# Mutating a minibinder against an actinomycete DUF1876 protein

Target, a DUF1876 domain-containing protein from Actinomycetes: MSSHEKKWSVDIVIDEHDSEEGGSRTRAEARLRTQDTTSLVGVGMARRNPHDTEIPEIGDELATARALADLAHQLIETTVADLEAATRKTVHLDA

Starting binder, an 89-residue minibinder: GPLIIEGNKEEVLERVKDDPEVRRAAEEAIRRIEEWVRENLPSDWKIEELVLVVQKARGRRLVSVIALIASPEASISESVQVNVYIPLN

Folding the sequences together gives this model.
């Protein structure tokens, strides 16, 4: 084997809805799996406006981008929380 | 896995009525979203859908509310999320 590496995966699940009132909505879930048992889901949504006739896939792309952004924010917040917990433990033990 | 609930404000809060910490976190998140919409978007932009996500990470609970915000006049919706963190201990 050539090198030591960790592998994380993100699965994107896209759900498209048409409402009876004429709206079309897309929801994407970005599902993170890590090797060390961390599991997070970011969620993004988009609406296709009836006025927008340009690209059918815009809803999917936008919802997916927002889900990935949400997941990224969650990872940062989780990292901050982990660092704060570790700092509190270190301060307690030194006192 | 995570609990994912979609609906309007009343529907998502009803689904978590038996967990006061989650319900309170969701109410706070929704209030912050409603305030943001009022302050940042024209009055014809409305919250169209909420998604409430409750998940556990590293012994802590994360409560997220994601809002889809739309206008009949705009080509592209907006989205806002608020994450509220609940320690388990």
């Amino acid at each position: 084997m050539s090198s030591h590496e960790k592998k994380w995966s993100v699965d994107i699940v896209i759900d498209e809805h048409d409402s009876e009132e004429g709206g079309s909505r897309t929801r994407a879930e970005a599902r993170l799996r890590t090797q060390d048992t961390t599991s997070l889901v970011g969620v993004g949504m988009a609406r296709r406006n009836p006025h927008d006739t340009e690209i059918p896939e815009i809803g999917d792309e936008l919802a997916t981008a927002r889900a990935l952004a949400d997941l990224a924010h969650q990872l940062i917040e989780t990292t901050v929380a982990d660092l704060e917990a570790a700092t509190r433990k270190t301060v307690h033990l030194d006192a | 896995g995570p609990l994912i609930i979609e609906g309007n404000k009343e529907e998502v809060l009803e689904r978590v009525k038996d967990d006061p910490e989650v319900r309170r976190a969701a109410e706070e998140a929704i209030r912050r979203i409603e305030e943001w919409v009022r302050e940042n978007l024209p009055s014809d932009w409305k919250i169209e859908e909420l998604v409430l996500v409750v998940q556990k990470a590293r012994g802590r609970r994360l409560v997220s509310v994601i809002a889809l915000i739309a206008s009949p006049e705009a080509s592209i919706s907006e989205s806002v999320q608020v994450n509220v963190y609940i320690p388990l201990n």

The site spans a sheet and an adjoining helix. The target's strands offer hydrophobic V41, V43 and M45 near basic R25, R27 and R47, while its helix presents R66, D70, H73, Q74, E77 and D82. The binder meets them with four strands and their loops. All structures and binding effects here are computed, not measured. Each mutant is built on the best design so far and compared with it.

## Q55->L + L62->K

What Q55->L + L62->K does, basically, is reduce predicted binding. On binder strand 2, Q55 hydrogen-bonds to target Q74 and the V41 backbone, which a leucine side chain cannot do. On strand 3, K62 trades packing on target Q74 for a salt bridge to E77. That apparently fails to cover the losses, though neither mutation is isolated.

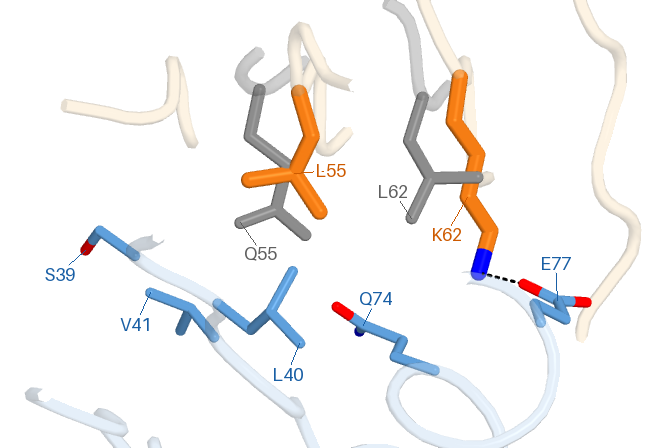
Q55->L + L62->K near target L40, V41, Q74 and E77, with old side chains gray, new ones orange and target residues blue. Here and below, any dashes link polar atoms that lie close in one sampled model; a bond that most other predictions lack is treated as absent in the text.

## S75->N + E78->Y

With S75->N + E78->Y, the binder likely ranks below the best design so far. Both loop positions only graze the target, before and after. The cost may be indirect, since binder S77 and E48 lose their packing on target R47, and S77 its hydrogen bond to that residue's backbone.

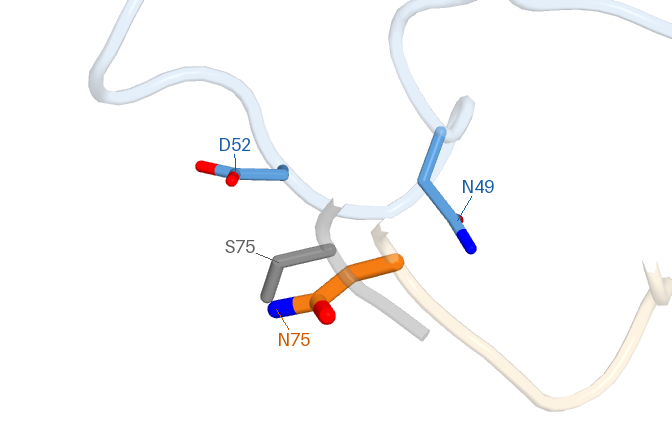
S75->N beside target N49 and D52.

## E6->H

Relative to the best design so far, E6->H gives an equivalent predicted binder. This strand 1 position swaps a salt bridge with target R27 for packing against it. Binder E49 picks up the bridge, which may compensate.

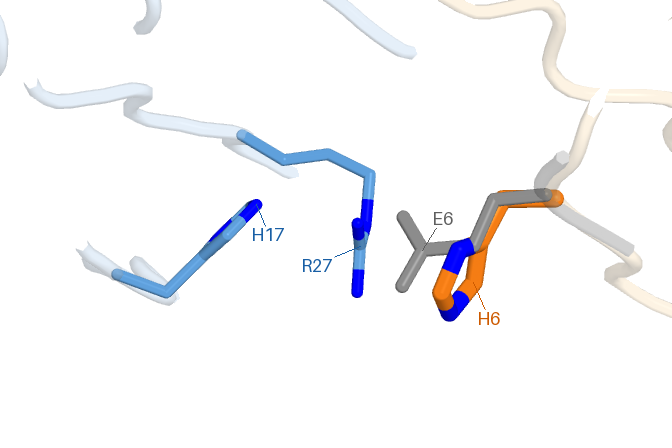
E6->H with target H17 and R27.

## Q55->L + A74->Q

Computed for Q55->L + A74->Q: weaker binding. Leucine packs on target L40 and V41 but forfeits the glutamine's hydrogen bonds. Binder loop position 74 keeps its backbone bond to target N49, so the visible loss is at 55, though either mutation could contribute.

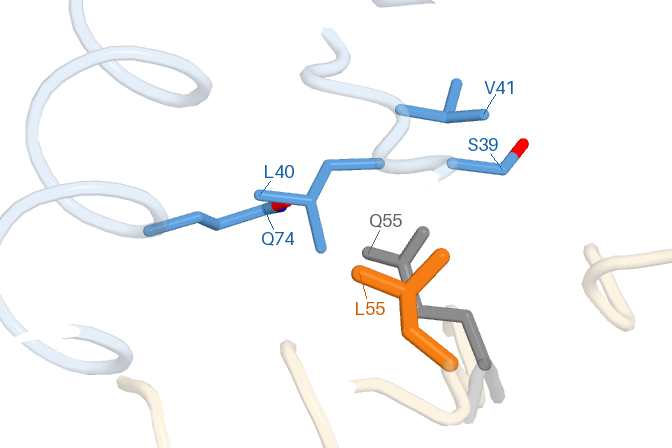
Q55->L among target S39, L40, V41 and Q74.

## Q81->H

Predicted affinity is retained with Q81->H. On binder strand 4, glutamine hydrogen-bonds to target H73, whereas histidine merely brushes V43, R66 and D70. That bond seems dispensable here.

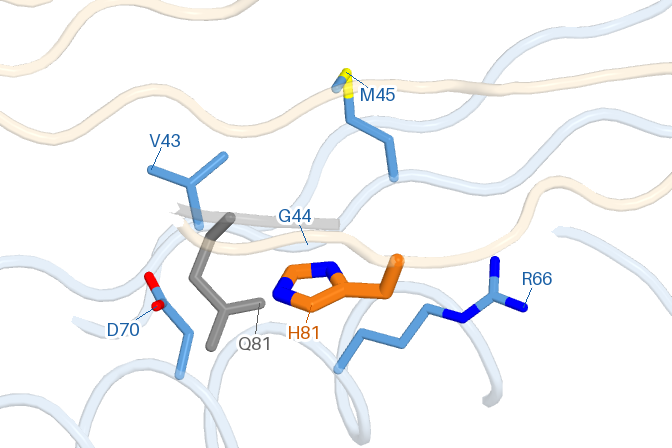
Q81->H near target V43, R66 and D70, with the old binder overlaid on the new pose.

## Q55->L + S77->H

Q55->L + S77->H basically leaves predicted binding as it was. L55 packs on target L40 and Q74, while the loop histidine gives up serine's hydrogen bonds to target R47 and R66. Binder K56 gains a backbone pairing with target S39, and I4 packs on V41, perhaps offsetting this. Losing Q55 is therefore not always costly.

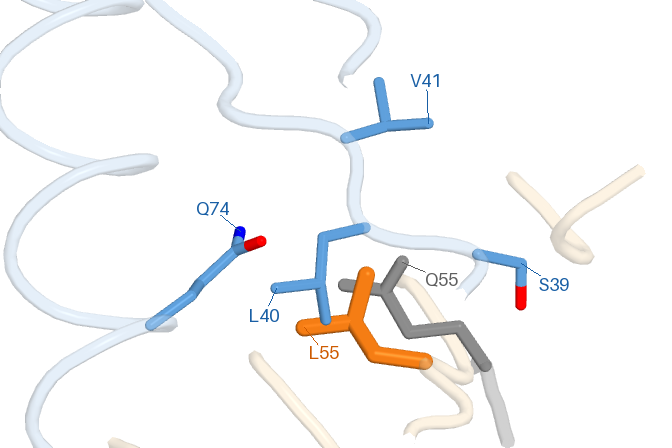
Q55->L with target S39, L40, V41 and Q74.

## K56->N

With K56->N, the binder likely ranks alongside the best design so far. Either residue at this strand 2 position hardly reaches target S39, so there is little to gain or lose.

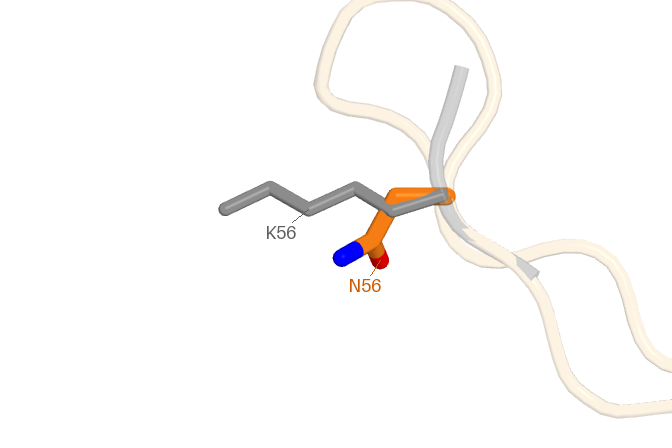
K56->N, with no target residue close enough to draw.

## L62->F + N83->R

Relative to the best design so far, L62->F + N83->R makes a better predicted binder, and both mutations are carried forward. On binder strand 4, N83 hydrogen-bonds to target E77; the longer, positive arginine forms salt bridges with both D70 and E77. F62 loses leucine's packing on target Q74 and finds no stable partner in this model. Charge pairing with the acidic helix is a plausible explanation, but the two mutations cannot be separated.

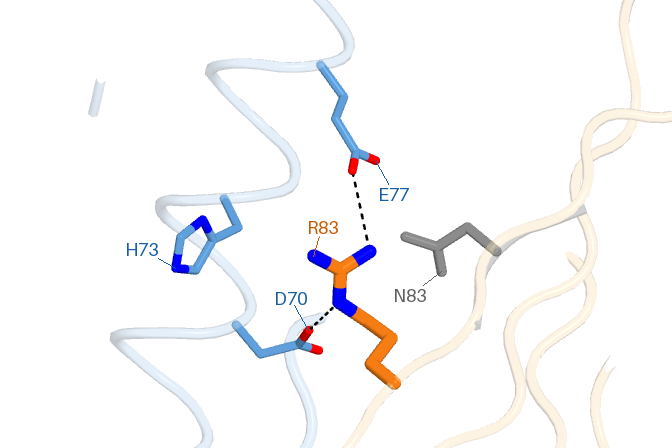
N83->R facing target D70, H73 and E77, with the old binder overlaid on the new pose.

## E48->D + A70->M

Computed for E48->D + A70->M: tighter binding, so this becomes the best design so far. The shorter acid on binder strand 2 keeps its salt bridges to target R25 and R47. On strand 3, methionine packs against R47, which alanine scarcely reaches. The following binder loop also adjusts, with S75 bonding to target D52 and I76 packing on target L62. The added packing may explain the pair's gain.

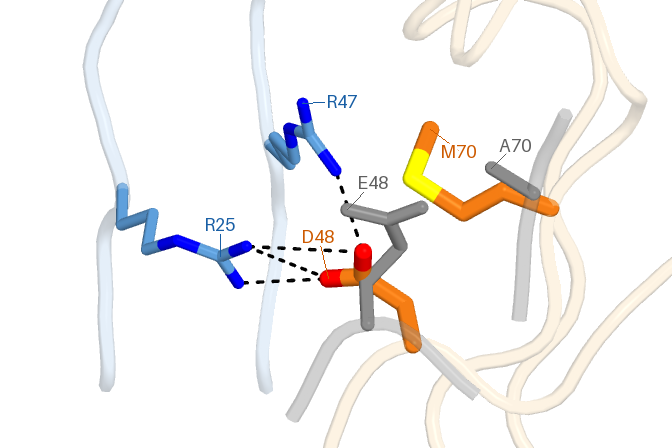
E48->D + A70->M against target R25 and R47.

## I76->K + S79->D

Predicted affinity is diminished with I76->K + S79->D. The binder's loop residue I76 nestles among target R47, R48, D52, I58 and L62, and lysine abandons that packing. On strand 4, D79 makes a salt bridge with target R66 in place of serine's hydrogen bonds, and the pose shifts. Losing the hydrophobic anchor probably outweighs the new charge pair.

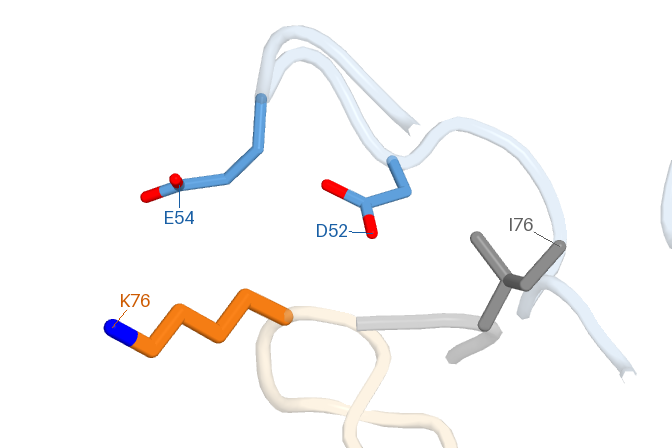
I76->K near target D52 and E54, with the old binder overlaid on the new pose.

## L68->E + A74->D

What L68->E + A74->D does is sharply reduce predicted binding. L68, on binder strand 3, covers target M45 and A46; glutamate leaves them and lies against R47 without a salt bridge. Binder V51 and I66 also lose packing on target V43 and M45, respectively. D74 keeps the backbone bond to target N49, so I suspect mainly the charge introduced at the hydrophobic patch.

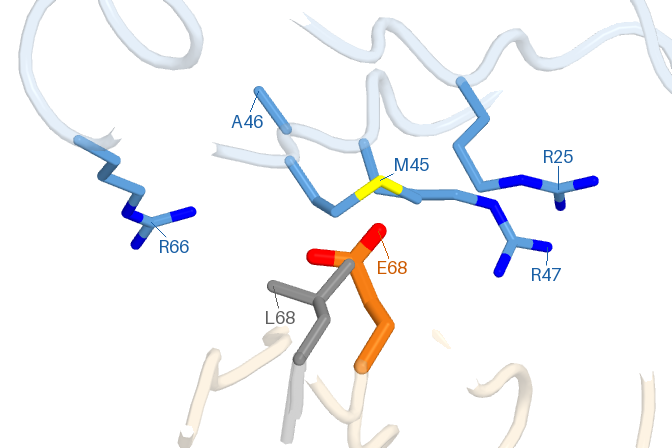
L68->E with target R25, M45, A46, R47 and R66.

## A74->V + R83->Y

With A74->V + R83->Y, the binder likely ranks level with the best design so far. Valine keeps the backbone bond to target N49 and adds packing on R47. Tyrosine gives up the salt bridge to target D70 but packs on and hydrogen-bonds to H73. A positive charge at binder position 83 thus looks optional, at least in this pairing.

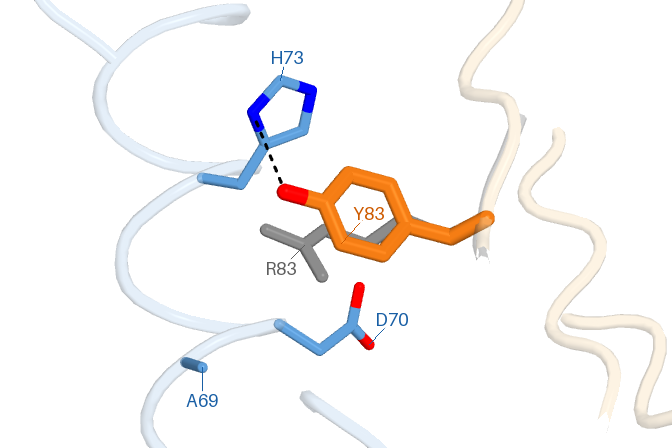
R83->Y beside target A69, D70 and H73.

## I4->K + S79->T

Relative to the best design so far, I4->K + S79->T makes a poorer predicted binder. On strand 1, lysine keeps isoleucine's packing on target E29 and adds a salt bridge, while T79 preserves serine's hydrogen bonds to target R66. The contacts do not explain the drop.

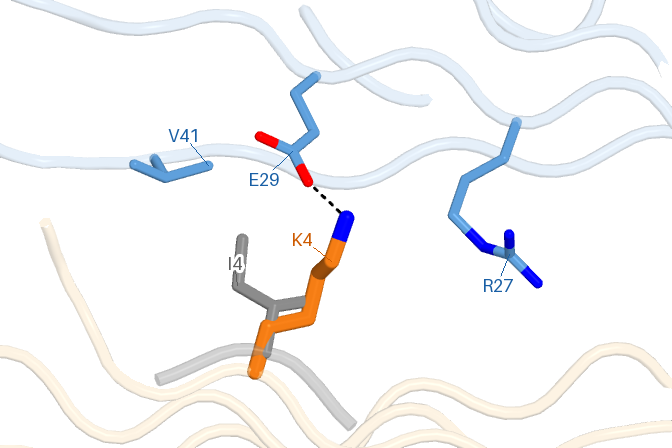
I4->K near target R27, E29 and V41.

## E49->R + A74->S

Computed for E49->R + A74->S: essentially unaltered binding. On binder strand 2, the charge reversal replaces a salt bridge to target R25 with a like-charge approach. However, arginine packs on R25 and M45 and hydrogen-bonds to the target backbone at T26 and A46, which may balance the account. S74 retains the backbone bond to target N49.

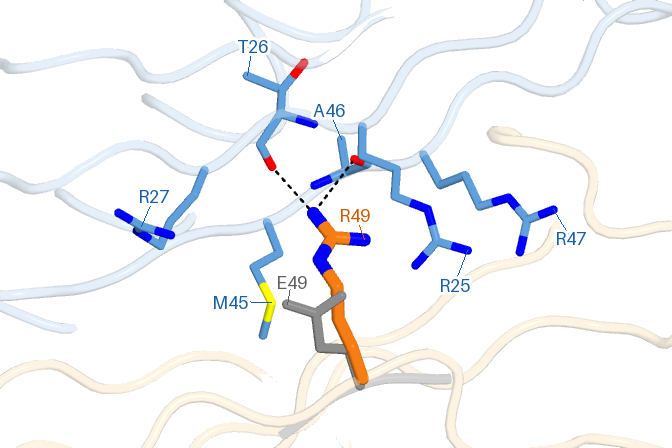
E49->R among target R25, T26, M45 and A46.

## I4->T + I76->D

Predicted affinity falls with I4->T + I76->D. Threonine loses the packing on target E29. Aspartate loses isoleucine's whole packing cluster, including target I58 and L62, leaving a backbone bond to N49. Charges of both signs at binder position 76 now accompany a decline, which suggests a need for hydrophobic bulk, though neither is tested alone.

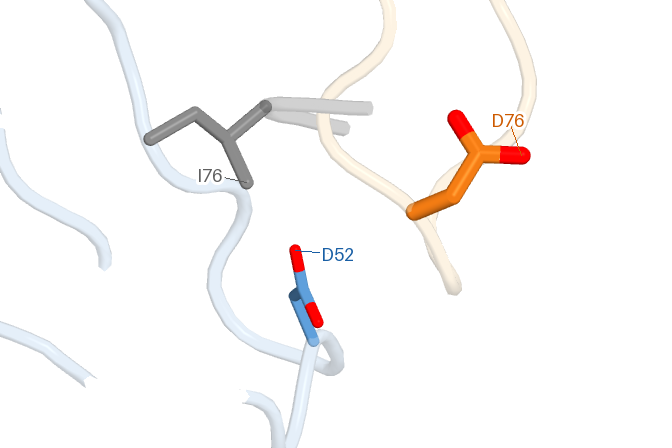
I76->D near target D52, with the old binder overlaid on the new pose.

## I66->K

I66->K boosts predicted binding and is carried forward. This strand 3 residue turns from packing on target M45 to packing and salt-bridging with D70, taking over the bridge from binder R83. Binder F62 and Q55 gain packing on target Q74, and I4 on V41. Lysine seems well suited to reach from the binder's sheet to the acidic helix, while other binder residues still cover M45.

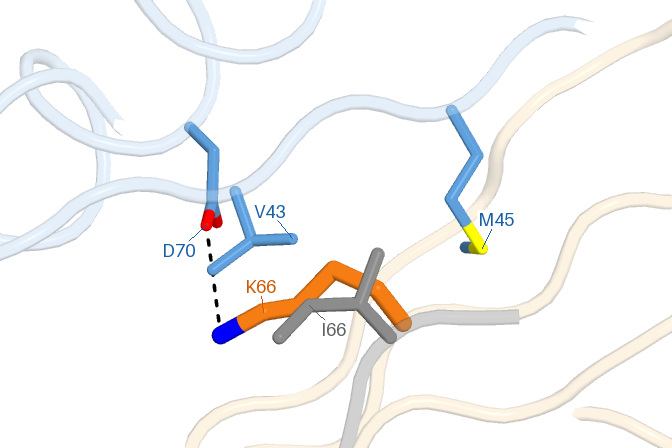
I66->K with target V43, M45 and D70.

## F62->R

With F62->R, the binder likely ranks far below the best design so far. By now the phenylalanine lies along the target helix, against Q74, E77, T78 and A81. Arginine forms salt bridges to D70 and E77 but keeps only Q74 of that packing, and binder contacts with target V41, V43 and M45 reshuffle. This single mutation suggests that broad ring packing is worth much more here than extra charge pairs.

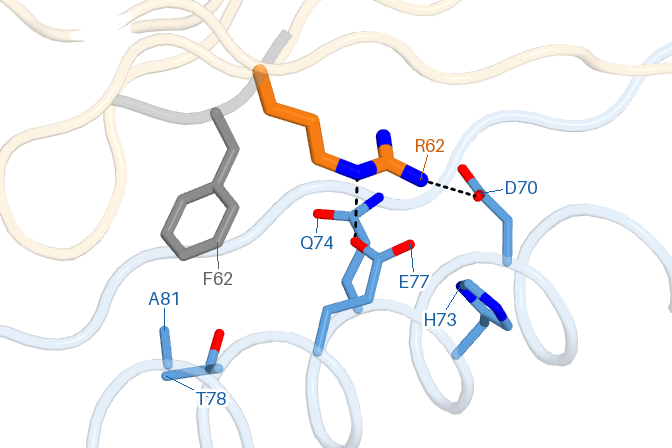
F62->R along target D70, Q74, E77, T78 and A81.

## F62->L + Q81->M

Relative to the best design so far, F62->L + Q81->M makes a weaker predicted binder. Leucine stays hydrophobic but packs only on target Q74. Methionine packs on target G44, M45 and R66, yet loses the hydrogen bonds that binder Q81 now makes to the V43 and M45 backbone. Either loss could account for the result.

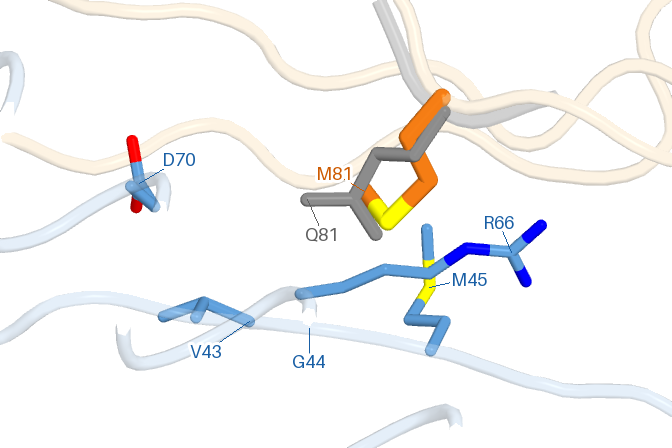
Q81->M among target V43, G44, M45 and R66.

## E49->Q + A67->P

Computed for E49->Q + A67->P: looser binding. Glutamine loses both the salt bridge to target R25 and the packing on M45, without the replacement contacts that arginine finds. Binder position 67 stays marginal to the interface, but proline removes a backbone NH and could distort strand 3.

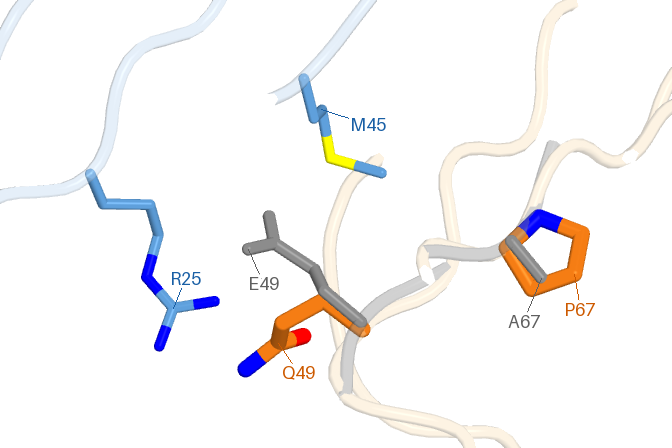
E49->Q + A67->P near target R25 and M45.

## The final design

The best design overall carries E48->D + L62->F + I66->K + A70->M + N83->R. It is predicted to bind far better than the start, with a confidently modelled interface.

Final sequence: GPLIIEGNKEEVLERVKDDPEVRRAAEEAIRRIEEWVRENLPSDWKIDELVLVVQKARGRRFVSVKALIMSPEASISESVQVRVYIPLN

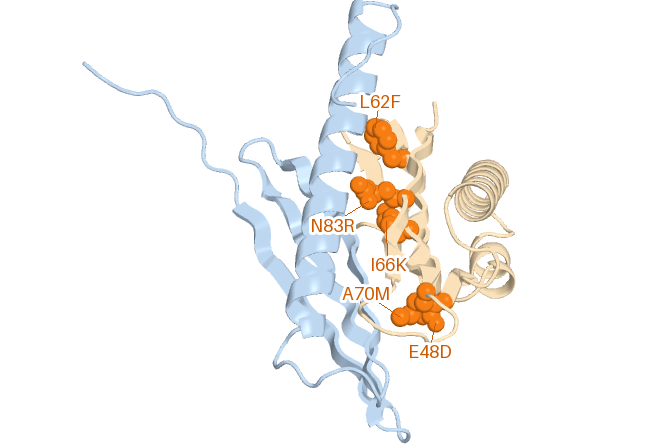
The final complex, with the target pale blue, the binder pale orange and side chains that differ from the start as orange spheres.

## What this target wants

The predictions favor hydrophobic packing in three places: binder V51 and L68 over the target's V43, M45 and A46; binder I76 against target I58 and L62; and a large aromatic at binder position 62, along the helix from Q74 to A81.

Around these, they favor lysine at binder 66 for target D70, an acid at 48 for target R25 and R47, and methionine at 70 against R47. Binder position 83 accepts arginine or tyrosine beside target H73. Glutamines at binder 55 and 81 bond to the target backbone and are reasonable to keep, although each is replaced without cost in one earlier mutant. Binder positions 6 and 56 look permissive, and 74 keeps its backbone bond with every side chain tried.

The models argue against charges at binder 62, 68 and 76, and more tentatively against replacing I4 or putting proline in strand 3. Only at 62 is that warning backed by a single mutation, and there new salt bridges do not appear to repay lost packing.